The starting design was a 63-residue minibinder whose two helices lay against the target, a nitroreductase from Rhodobacterales.

Target sequence: MSAIETLVEIMSDRYSCRAFLPDPVPDTDLVRIVETARHVPSWCNAQPWQVEITRGAATDRLRDSLQKTVLAGTPPAPDLDWPAKYTGDYAERRRTCGFQLYDAVGIEKSDRAGRAAQMMRNYAFFDAPHVAIIHSPSELGPYGAMDTGGFVAAFTLAATALGVATIPQAAIAAYAPQLKAHLGIGDDRLILCAISLGYADKDAPANSFRTERAEAADILRWHDT

Starting binder sequence: MDIEELEEELEELEEEFDKAFDDYFDDLYSEDGDVYDTQEKFAELMRTMNEVMKVIEELEERR

All structures and binding effects described here came from computer modelling, and none was measured.

The binder's first helix ran along the target helix carrying R112, A116 and M119. Binder residues F17, F21, Y24 and F25 lined this face, D22 formed a salt bridge with the target's R112, and L28 and Y29 reached the target's R94 and R95. On the binder's second helix, V35 and Q39 met the target loop around W82, while F42, L45, M46 and M49 covered a nonpolar patch formed by the target's V70, A116, M119, M120 and Y123. The binder's N50 hydrogen-bonded to the backbone of the target's L71.

Each mutant was made from the running best, initially this design, and compared with it. Edits always refer to the binder.

## Mutant 1: D22→S + Y36→K

D22→S + Y36→K was predicted to bind more weakly. Serine still hydrogen-bonded to the target's R112 but had no charge for a salt bridge, and the binder's D18 lost touch with that arginine. Y36 had only grazed the target's D81, and lysine found no steady partner. The lost charge pair was a plausible cause, though this mutant alone could not separate the edits.

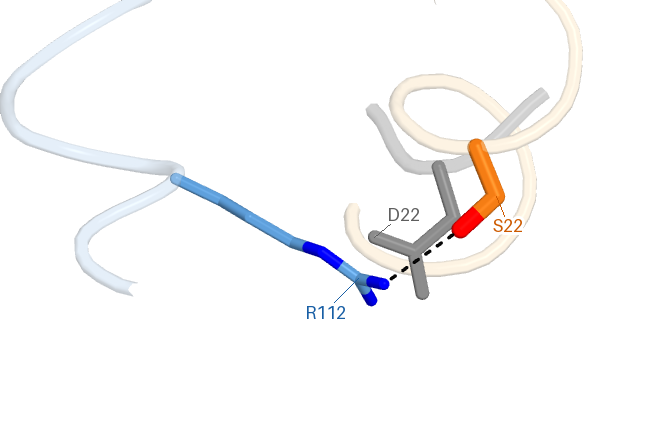
D22→S beside the target's R112, with the old side chain in gray, the new one in orange and target residues in blue, as in all close-ups. Here and below, any dashes link polar atoms that lie close in one sampled model; the text follows the consensus of the predictions, so the two can differ.

## Mutant 2: L45→W

L45→W was expected to reduce affinity. Leucine had rested against the target's M119, and tryptophan reached A116 as well. However, the binder's M49 lost A116, and its F17 lost the target's R112 and A113. The large ring seemed to gain its contact by displacing its neighbours.

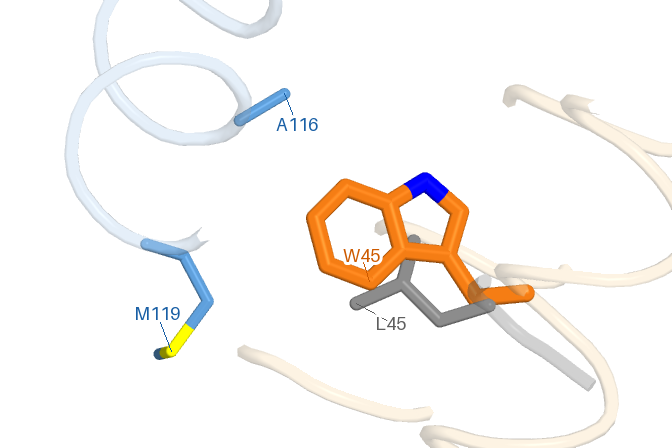
L45→W with the target's A116 and M119.

## Mutant 3: D22→E

With D22→E, the binder was predicted to bind much more weakly. Glutamate kept the salt bridge to the target's R112, but the binder's F17 left the target's A113 and A116, and L28 no longer nestled against the target's R94. New contacts with the target's F99, Y86 and P78 did not compensate. Accommodating one extra methylene may have nudged the first helix out of place, a reminder that conserving charge need not conserve geometry.

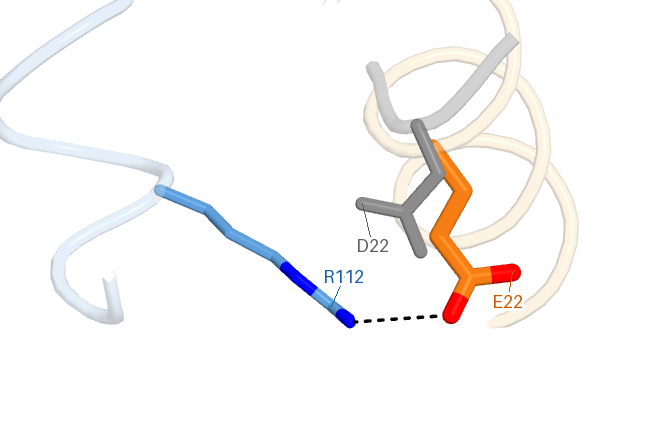
D22→E with the target's R112.

## Mutant 4: D22→E + F42→Y

D22→E + F42→Y was expected to reduce affinity sharply. The model could not place this binder reliably, so its contacts were unknown. F42 had sat among the target's V70, M119 and Y123, where an added hydroxyl might lack a partner. But D22→E alone had already brought a large loss, so the tyrosine's own effect remained open.

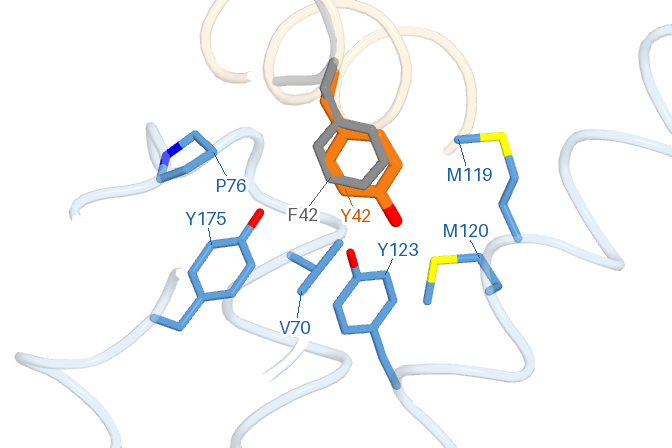
F42→Y, laid onto the earlier design's pose, with the target's V70, P76, M119, M120, Y123 and Y175.

## Mutant 5: F21→S

Weaker binding was predicted for F21→S. Phenylalanine had lain against the target's R112 and R115, whereas serine reached only R112. The binder's Y29 gained a backbone hydrogen bond to the target's R95, and E31 met the target's A91, without making up the difference. Arginine offers a carbon chain and a flat charged group for a ring to lean on, and serine was probably too small to use them.

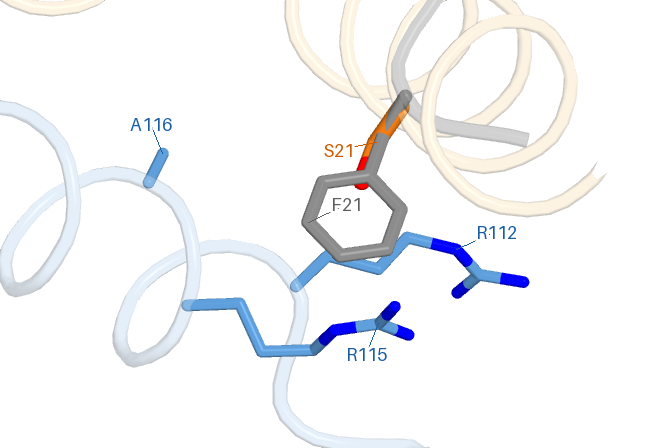
F21→S with the target's R112, R115 and A116.

## Mutant 6: N50→Y

The edit N50→Y was expected to lower affinity. Tyrosine still touched the target's L71, but the hydrogen bond to that residue's backbone disappeared. Asparagine's short amide apparently suited this spot because it could both lie against the leucine and satisfy a main-chain polar group.

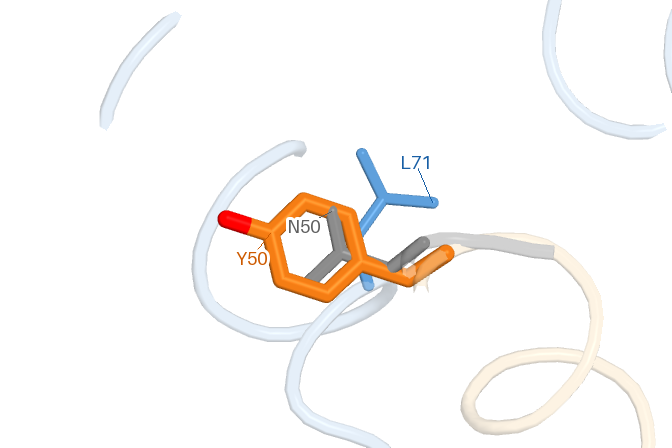
N50→Y with the target's L71.

## Mutant 7: L45→K

L45→K was predicted to bind far more weakly, and no dependable binding arrangement emerged. Leucine had given the target's M119 a nonpolar partner. Lysine would bring a charge to that greasy patch, on a target helix already bearing the positive R112 and R115. Together with L45→W, this suggested that the position needed both modest size and nonpolar character.

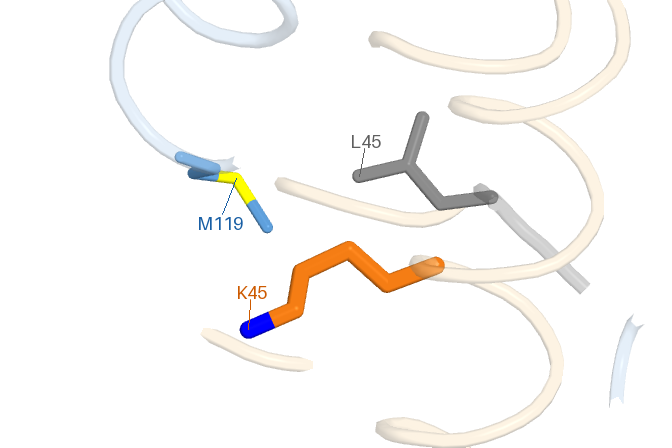
L45→K with the target's M119.

## Mutant 8: D22→N + N50→L

A large reduction in affinity was expected for D22→N + N50→L. Its placement on the target was too uncertain to read contacts from. Chemically, asparagine could not keep the salt bridge with the target's R112, and leucine's side chain could not hydrogen-bond to the backbone of the target's L71. Polar anchors on both binder helices were thus altered at once, with the share of each unresolved.

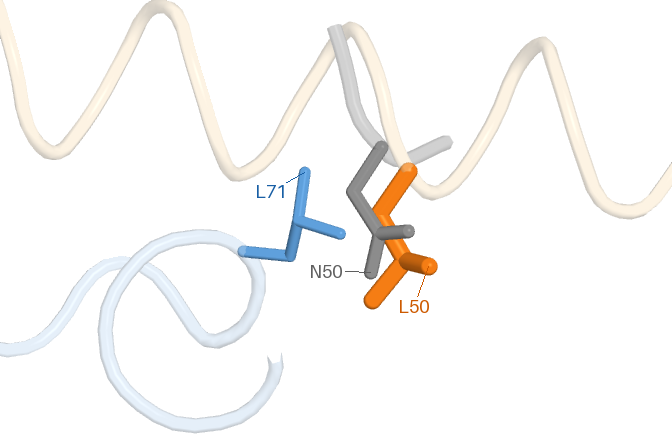
N50→L with the target's L71.

## Mutant 9: D22→N

On its own, D22→N was predicted to bind more weakly. Asparagine is close to aspartate in shape, yet it made only a hydrogen bond with the target's R112, which pointed to the value of the negative charge. The loss was smaller than in mutant 8, suggesting that N50→L had added to the damage there.

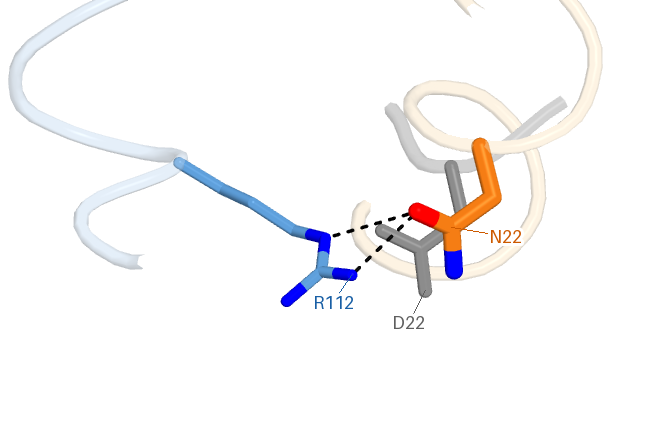
D22→N with the target's R112.

## Mutant 10: L28→F + F42→N

L28→F + F42→N was expected to reduce affinity greatly. The binder adopted a different pose. Position 28 gave up its backbone hydrogen bond and close contact with the target's R94 and met F99 instead. Position 42 left the target's V70, M119 and Y123 for W82. Replacing a central aromatic ring with a small amide could have undone the nonpolar core, but neither edit was tested alone.

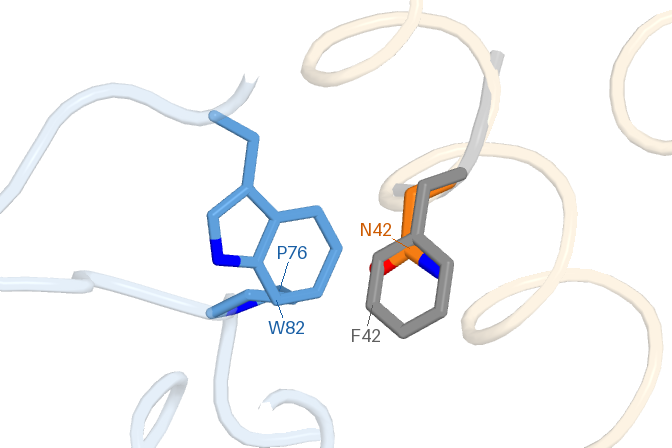
F42→N, with the old binder laid onto the new pose, beside the target's P76 and W82.

## Mutant 11: F17→W

The F17→W mutant was predicted to bind more weakly. Phenylalanine had spanned the target's R112, A113 and A116, while tryptophan kept only R112. The binder's M49 also lost the target's A116, and L28 loosened from the target's R94, although new contacts formed with the target's F99, Y86 and W82. The shallow surface over the alanines probably fitted the smaller ring better.

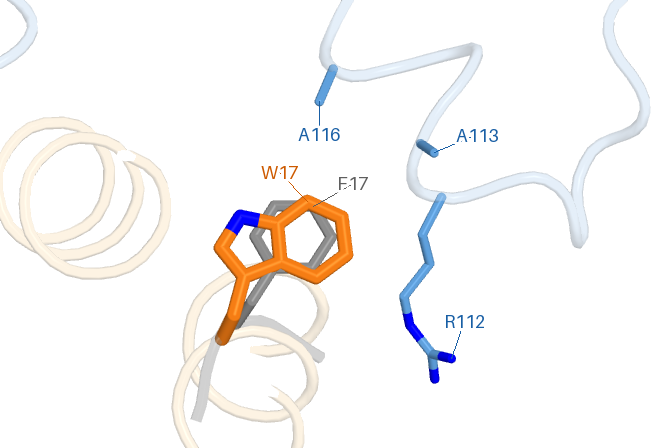
F17→W with the target's R112, A113 and A116.

## Mutant 12: L28→Q

Affinity was expected to fall with L28→Q. Leucine had leaned on the target's R94 and hydrogen-bonded to it through its own backbone, whereas glutamine merely brushed R95. The pose shifted: the binder's F17 moved toward the target's R115 and M119, and the target's R112 lost the binder's F21 and D22 while gaining E14. L28 therefore seemed to help hold the whole first helix in register.

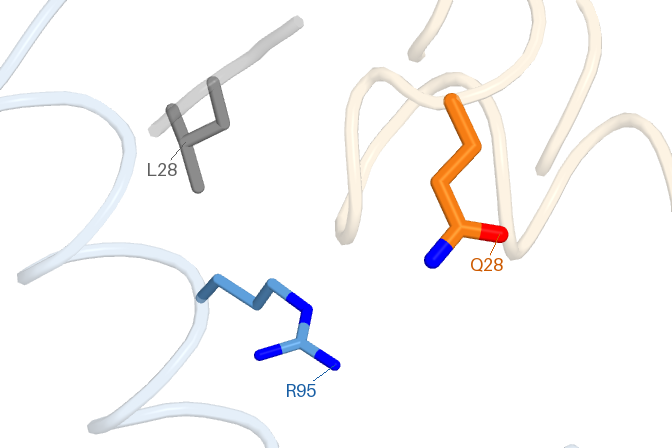
L28→Q, with the old binder laid onto the new pose, beside the target's R95.

## Mutant 13: F21→W

F21→W was predicted to bind much more weakly. The model settled on no trustworthy complex, so any explanation was tentative. Phenylalanine had fitted against the target's R112 and R115, and the wider indole may have crowded them. With serine also disfavored, this position appeared to want a side chain of about phenylalanine's size.

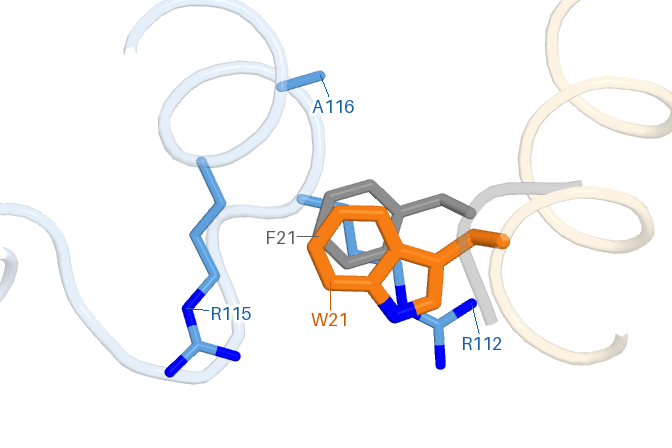
F21→W with the target's R112, R115 and A116.

## Mutant 14: V35→F + Q39→F

V35→F + Q39→F was expected to leave affinity about the same. F35 kept valine's contact with the target's W82 and its backbone hydrogen bond with A84, but traded close contact with P83 and A84 for R94. F39 retained the target's P76 and W82 and added A174 and Y175, while the binder's Y29 also gained contacts. This loop region seemed to accommodate larger rings without rewarding them, although opposing effects could have cancelled. The edits were not kept.

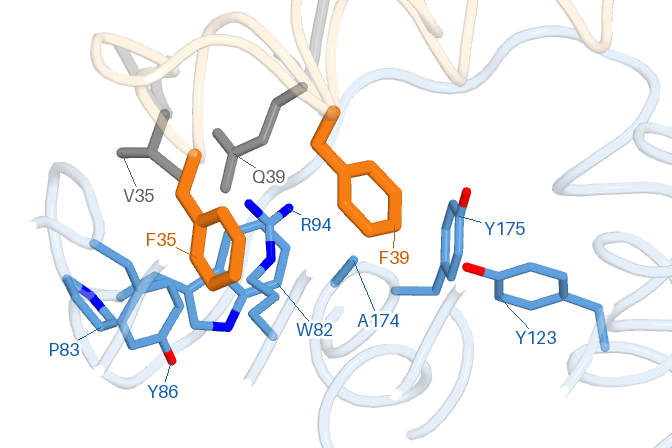
V35→F + Q39→F with the target's W82, P83, Y86, R94, Y123, A174 and Y175.

## Mutant 15: M46→W

For M46→W, the prediction was far weaker binding. No reliable placement was found. Methionine had fitted against the target's V70 and M120, where its slender, flexible chain could follow the surface. A rigid indole probably needed more room than this part of the interface offered.

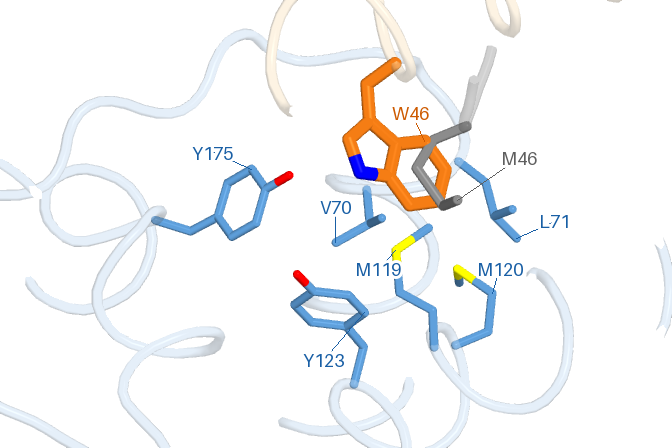
M46→W with the target's V70, L71, M119, M120, Y123 and Y175.

## Mutant 16: Y36→K

Y36→K alone was predicted to bind more tightly, and it became the running best. Tyrosine had scarcely reached the target's D81, and lysine made no lasting target contact, so the contacts did not explain the gain. Lysine might suit an exposed helical position or feel a distant attraction to D81. The result also implicated D22→S in the loss seen with mutant 1, which had masked a helpful edit.

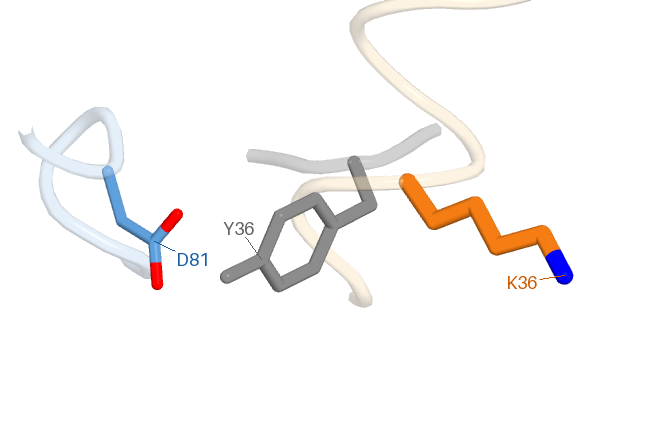
Y36→K with the target's D81.

## Mutant 17: M49→F + M53→L

Added to the running best carrying K36, M49→F + M53→L was expected to enhance affinity, and both edits were kept. Methionine at 49 had touched the target's A116 and M120, and phenylalanine extended this to A113 and A117. The binder's M46 gained the target's M119, while E31 lost the target's T87. Position 53 went from grazing the target's L71 to having no steady partner. Small alanines can leave room for a flat ring, making F49 the likelier source of the gain, but no mutant isolated it.

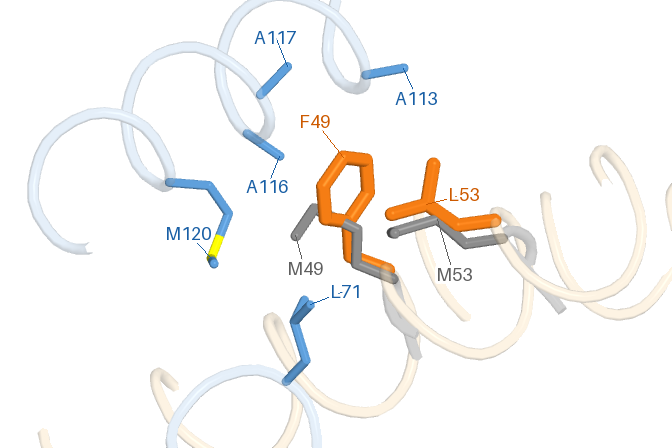
M49→F + M53→L with the target's L71, A113, A116, A117 and M120.

## The final design

The best design overall carried Y36→K + M49→F + M53→L. It was predicted to bind much more tightly than the start, with a confidently modelled interface.

Final binder sequence: MDIEELEEELEELEEEFDKAFDDYFDDLYSEDGDVKDTQEKFAELMRTFNEVLKVIEELEERR

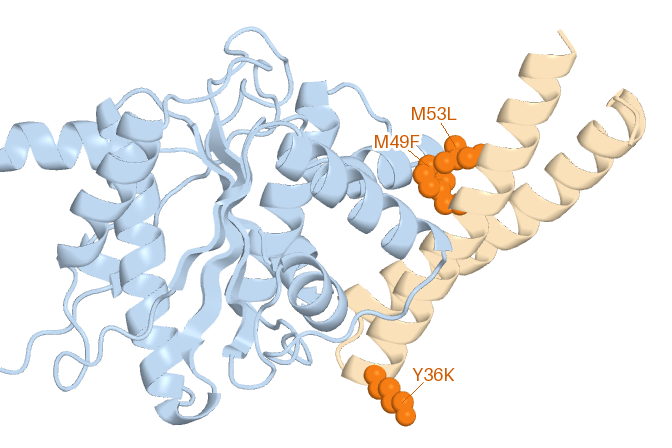
The whole final complex, with the target in pale blue, the binder in pale orange and side chains that differ from the start as orange spheres.

## What this target wanted

The predictions favored a closely fitted nonpolar face along the target helix from R112 to Y123. On the binder, that meant phenylalanine at 17 and 21 beside the target's arginines, leucine at 45 against M119, and flexible methionine at 46 against V70 and M120. The final design also kept F42 against the target's M119 and Y123 and placed F49 over its alanines, though both positions were changed only alongside other edits.

Around this face, the predictions favored precise anchors: a short, negative aspartate at binder position 22 for the target's R112, leucine at 28 against R94, and asparagine at 50 for the backbone of L71. Binder positions 35 and 39 tolerated a pair of phenylalanines, and lysine was preferred to tyrosine at the peripheral position 36.

The changes to avoid, by these predictions, were tryptophan at 17, 21, 45 or 46, serine at 21, lysine at 45, glutamine at 28, tyrosine at 50, and any lengthening or neutralizing of D22. Extra bulk appeared useful only where the target had room for it and the neighbouring contacts survived.